A lone arginine stood out from a strand of the target, a bacterial LTD domain-containing protein, in a site otherwise rich in threonines and nonpolar side chains. None of the binders described here was made or tested, so all structures and outcomes are predictions.

Target sequence: MKTKVIGSEAACGTSTTNGSNFGSTVVRLYNSGATDRVVSVETAANVLIGTFTLKAGTVEFVDKTASDEVFAAHAEVLGVGVATTT

Starting binder: SLRERIRKLKASIRDLVEDFQNATKELKQLQQQLKQNPGAAATTTKTIINTITTVRRLLRNAIRKNLNELRGLERQAGEGPDEEEKEIEKILNE

Two binder helices formed the interface. On helix 1, Ser12, Asp15 and Leu16 gathered around target Thr35, while Asp15 and Asp19 formed salt bridges with that arginine, Arg37. Helix 2 lay across target Thr16, Thr17, Asn46 to Leu48, Thr51 and Phe71. Each mutant was compared with the baseline, the best design up to that point.

The V55T change seemed to hurt predicted binding badly. Binder Val55, on helix 2, had rested against target Phe71, and the mutant could not be placed reliably. Threonine keeps valine's shape but trades a methyl for a hydroxyl; that contact alone did not explain so large a loss.

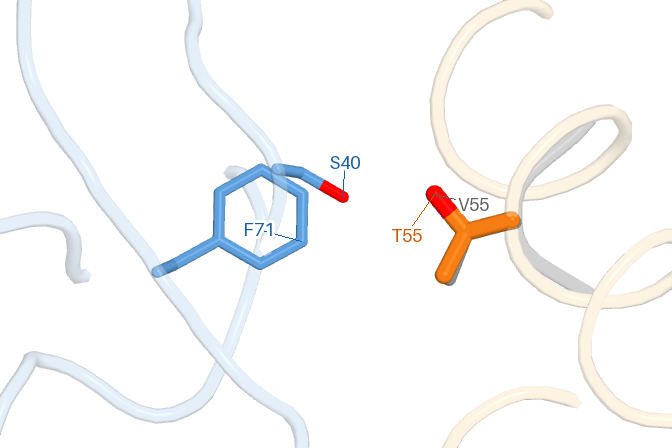
V55T near target Ser40 and Phe71, with the old side chain gray, the new one orange and target residues blue. Each close-up shows one of several predicted models, with close polar atoms joined by dashes; the text follows the consensus of the predictions, so the two can differ.

As for L16F, I48M and I52K, the binder ended up with far weaker predicted binding and no dependable pose. Leu16 had touched target Thr35, Ile48 had covered target Thr16, Thr17 and Asn46, and Ile52 had grazed Thr16. Added bulk or charge may have disturbed these loop contacts, but no single edit could be blamed.

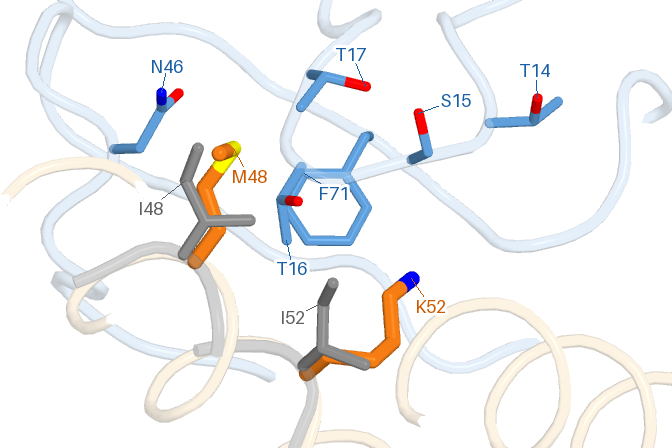
I48M and I52K near target Thr16, Thr17 and Asn46.

With L58A, the binder was predicted to far outperform the baseline, and took its place. Alanine kept leucine's contact with target Thr51, while binder Asp15, Val55 and Leu59 gained packing against target Arg37, Leu48 and Val38, respectively. The smaller side chain probably let helix 2 settle closer to the strands.

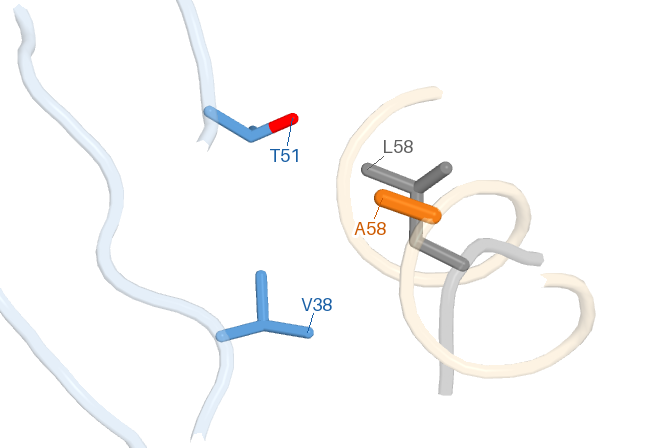
L58A near target Val38 and Thr51.

The combination of D15I, D19R and A62M seemed to hurt modelled binding severely, leaving no trustworthy pose. Both aspartates had paired with target Arg37, whereas Ala62 had only brushed target Val38. Removing the acids and setting a positive charge opposite Arg37 was a plausible cause, although the edits were not separated.

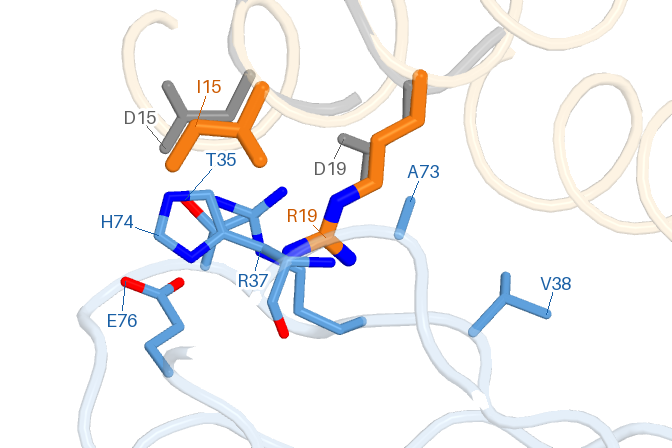
D19R and D15I laid onto the earlier design's pose, near target Thr35, Arg37 and Ala73.

As for L16N, the binder was expected to bind about as well as before, and the baseline stood. Asparagine exchanged packing on target Thr35 for a hydrogen bond to the backbone of target Asp36. Binder Asp15 escaped the like charge of target Glu76, but both it and binder Ile48 lost some packing, so gains and losses may have cancelled.

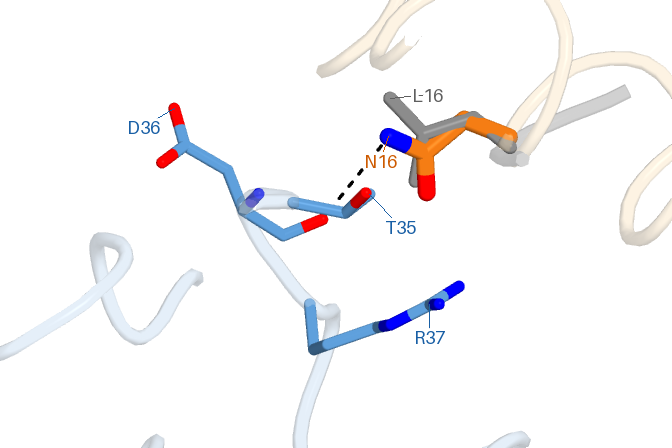
L16N near target Thr35, Asp36 and Arg37.

With L16Q, the binder outperformed the baseline in the prediction, and the edit was carried forward. Glutamine bonded to the backbone of target Asp36 while still resting on Thr35, and binder Asp15 again lost its packing on target Arg37 and its closeness to Glu76. One more methylene than asparagine apparently allowed both packing and hydrogen bonding.

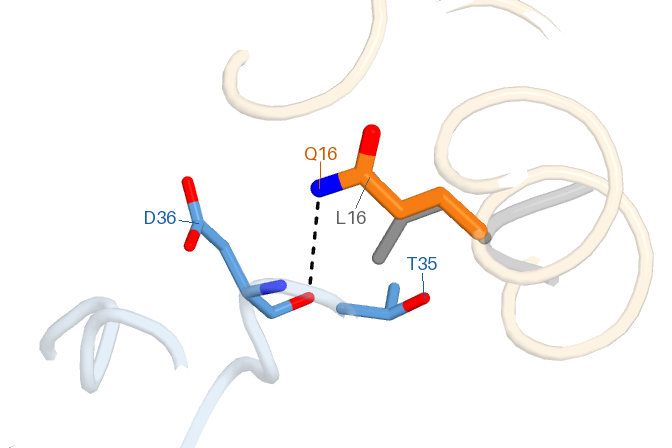
L16Q near target Thr35 and Asp36.

The D19W change appeared to weaken computed binding greatly. Binder Asp19 had paired with target Arg37 and leaned on Ala73; with tryptophan, no convincing complex emerged. The large neutral ring could not supply the salt bridge and may not have fitted.

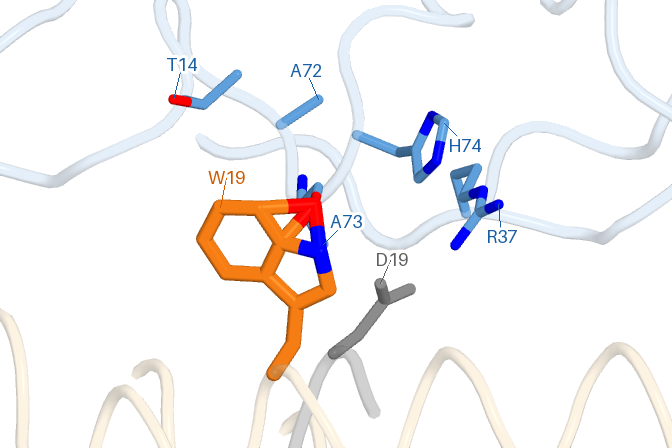
D19W near target Arg37, Ala73 and His74.

As for D19I, I48T and G80Q, predicted binding ended up far worse, with the binder's placement uncertain. The mutant removed an acid facing target Arg37 and shortened the side chain covering target Thr16, Thr17 and Asn46. Either seemed a likelier cause than replacing Gly80, a binder loop residue with no lasting target contact.

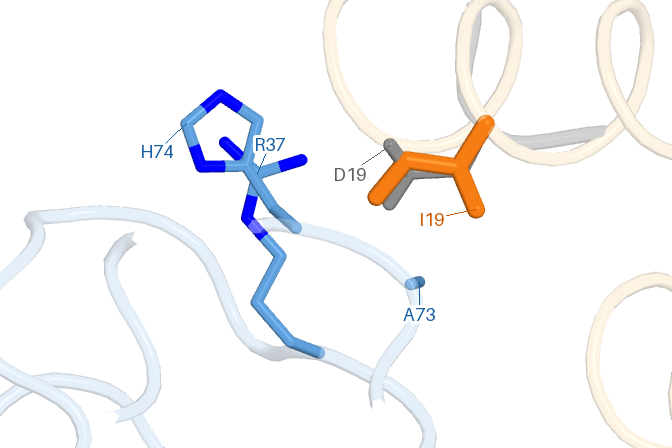
D19I laid onto the earlier design's pose, near target Arg37, Ala73 and His74.

Carrying S12N, D19S and T51Q, the binder was predicted to fall far below the baseline and had no reliable pose. Ser12 had hydrogen-bonded to target Ala34 and Thr35, and Asp19 had paired with target Arg37. Binder Thr51 had bonded to the backbone of target Asn46 and Leu48, a close fit that a longer glutamine might not reproduce. Any of the three could have mattered.

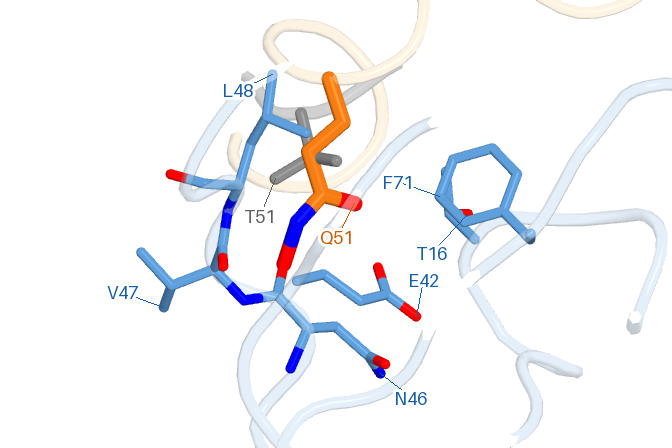
T51Q near target Thr16, Asn46, Leu48 and Phe71.

Together, I48R, L59I and A62L seemed to help predicted binding, and all three entered the baseline. Arg48 kept isoleucine's packing and added a hydrogen bond to target Asn46, as suits a long side chain with a polar tip. Ile59 stayed on target Val38, and Leu62 rested on target Asp36 and Thr53, where alanine had hardly reached the surface. Binder Glu26 gained contacts with target Ser15 and Thr16, though binder Ser12 lost its bond to target Thr35. The credit could not be divided.

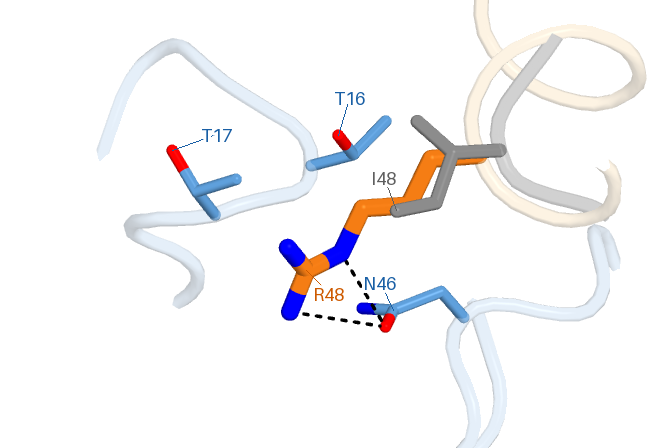
I48R near target Thr16, Thr17 and Asn46.

As for D19E, the binder ended up binding far worse in the model. Glutamate preserved the salt bridge to target Arg37 and the packing on Ala73, so local contacts did not explain the drop. Binder Glu26, however, lost its hydrogen bonds to target Thr16, suggesting that the longer acid shifted helix 1.

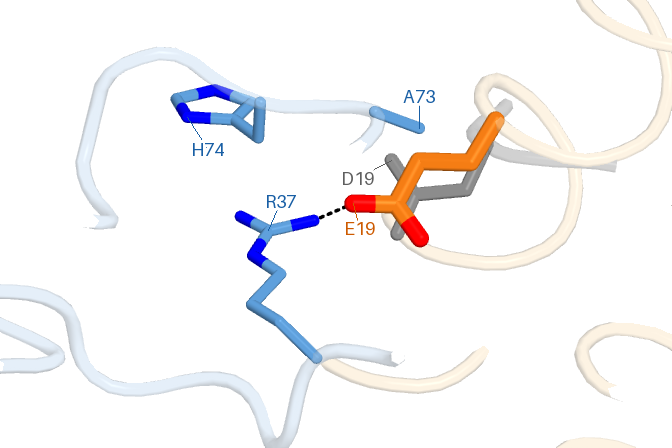
D19E near target Arg37, Ala73 and His74.

With E26T, V55T and G80E, the binder was predicted to perform like the baseline, which was retained. Thr26 gave up glutamate's bonds to target Thr16, and Glu80 found no steady partner. Thr55 stayed against target Phe71 and hydrogen-bonded to Ser40. A satisfied hydroxyl may explain why V55T was tolerated here, unlike in the starting binder.

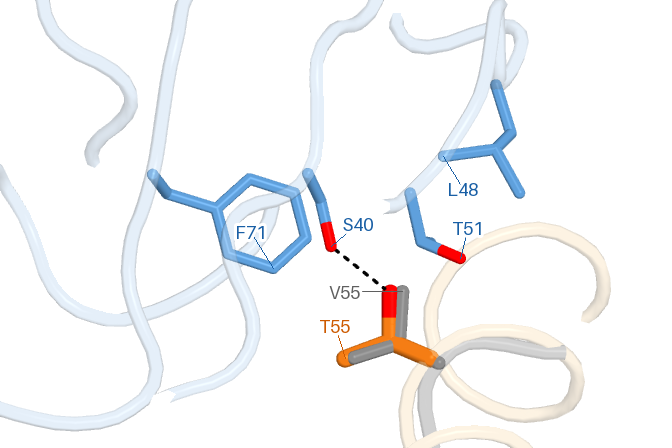
V55T near target Ser40, Leu48, Thr51 and Phe71.

The set of R48I, V55T and I59A seemed to hurt computed binding. Ile48 lost arginine's bond to target Asn46 and its contact with Thr16, and Ala59 scarcely reached target Val38. Thr55 lay against target Leu48 and Phe71 without bonding to Ser40. Thinner packing and an unpaired hydroxyl could both have contributed.

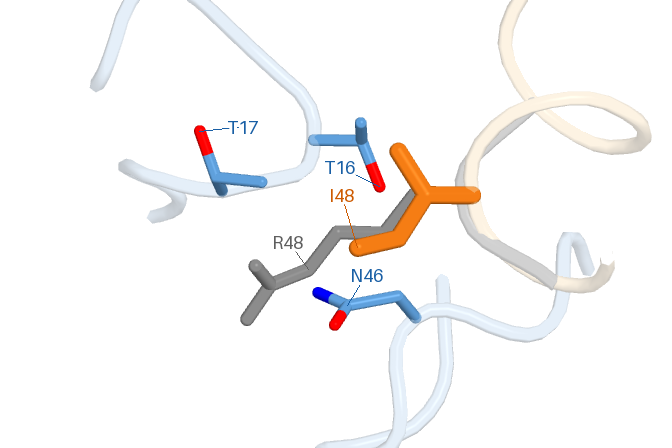
R48I near target Thr16, Thr17 and Asn46.

As for S12D, Q16N and V55T, predicted binding ended up about the same, and the edits were not kept. Asp12 added a hydrogen bond to target Thr35, while Asn16 lost its packing there but held the backbone of target Asp36. Thr55 again bonded to target Ser40. The new bonds may have offset the lost packing.

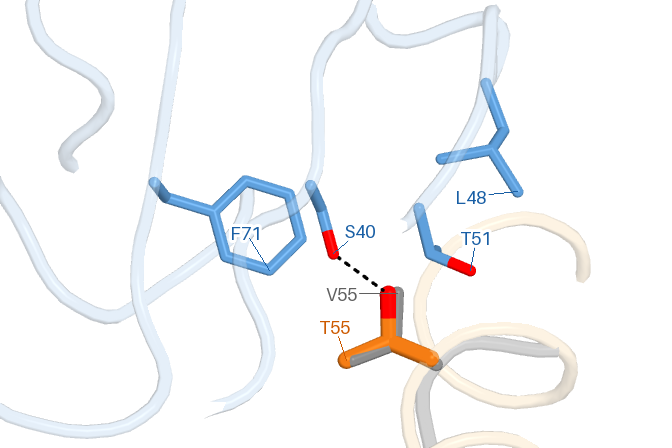
V55T with target Ser40, Leu48, Thr51 and Phe71.

With V55I, the binder underperformed the baseline in the prediction. Isoleucine pressed on target Ser40 instead of Phe71, and binder Thr51 also lost touch with that ring. The space seemed to suit a valine-sized side chain better than a larger one.

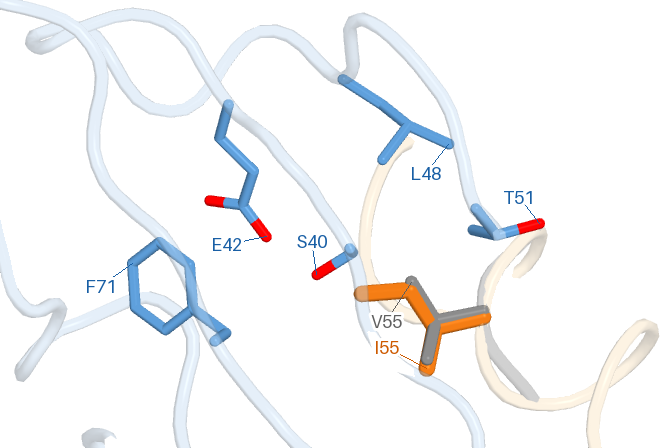
V55I near target Ser40, Glu42 and Phe71.

The edits D19Y, T51D and L62H seemed to damage predicted binding heavily, and no credible pose remained. Tyrosine removed a salt bridge to target Arg37, and histidine replaced the leucine lying on target Asp36 and Thr53. Aspartate could not donate a hydrogen bond as threonine's hydroxyl can, a likely handicap beside the backbone of target Asn46 and Leu48. Their separate effects were unresolved.

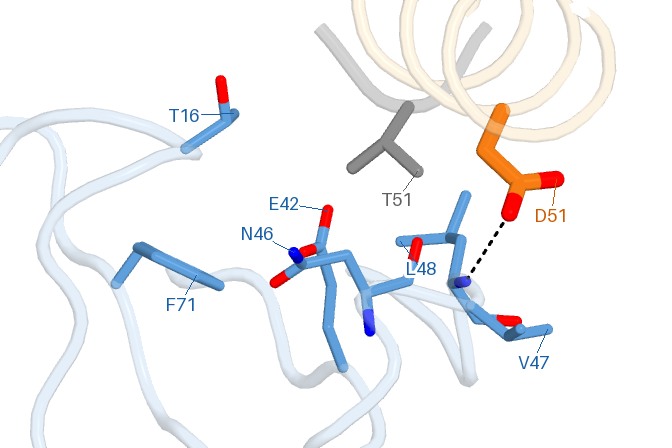
T51D near target Glu42, Asn46 and Leu48.

As for E26I, the binder was expected to bind much as before, leaving the baseline unchanged. Isoleucine kept the contact with target Ser15 but lost the bonds to Thr16. Binder Arg48 picked up a bond to that threonine's backbone, perhaps compensating.

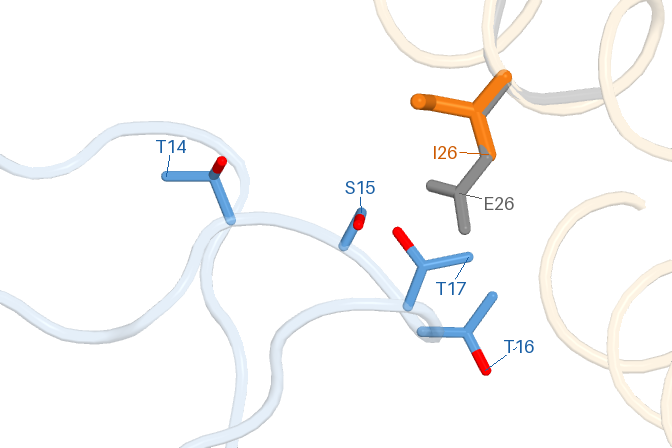
E26I near target Ser15, Thr16 and Thr17.

With D19V, the binder was predicted to underperform the baseline. Valine still touched target Ala73 but no longer engaged Arg37. Binder Asp15 and Glu26 also lost hydrogen bonds to target Thr35 and the Thr16 backbone, respectively, suggesting that the effect spread along helix 1.

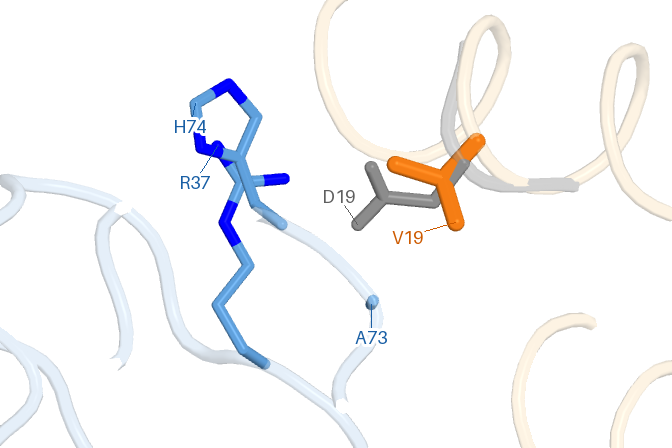
D19V near target Arg37, Ala73 and His74.

The best design overall carried L16Q, I48R, L58A, L59I and A62L. It was predicted to bind far better than the start, with a confidently modelled interface.

Final binder: SLRERIRKLKASIRDQVEDFQNATKELKQLQQQLKQNPGAAATTTKTRINTITTVRRAIRNLIRKNLNELRGLERQAGEGPDEEEKEIEKILNE

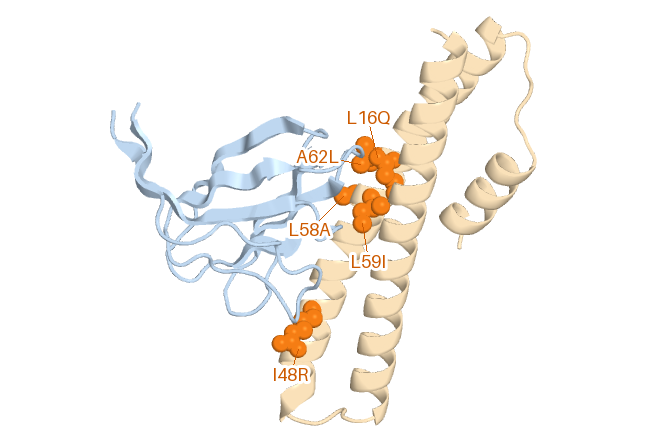
The final complex, with the target pale blue, the binder pale orange and side chains that differ from the start as orange spheres.

On binder helix 1, the predictions favored aspartates at 15 and 19 facing target Arg37, although only position 19 was varied alone. Every mutant that replaced Asp19 fared worse, even with glutamate. Position 16 did best with glutamine, long enough to rest on target Thr35 and bond to the Asp36 backbone, whereas position 26 was permissive.

On helix 2, they favored a small alanine at 58 and valine at 55 against target Phe71, with threonine tolerated there only when it bonded to target Ser40. Binder Arg48, Ile59 and Leu62 were favored as a group, pairing a long polar side chain at the loops with nonpolar packing on the strands. Binder Thr51 held the target's backbone, though it was only replaced alongside Asp19. The things to avoid were extra bulk at 55 or 58 and any change of length or charge at 19.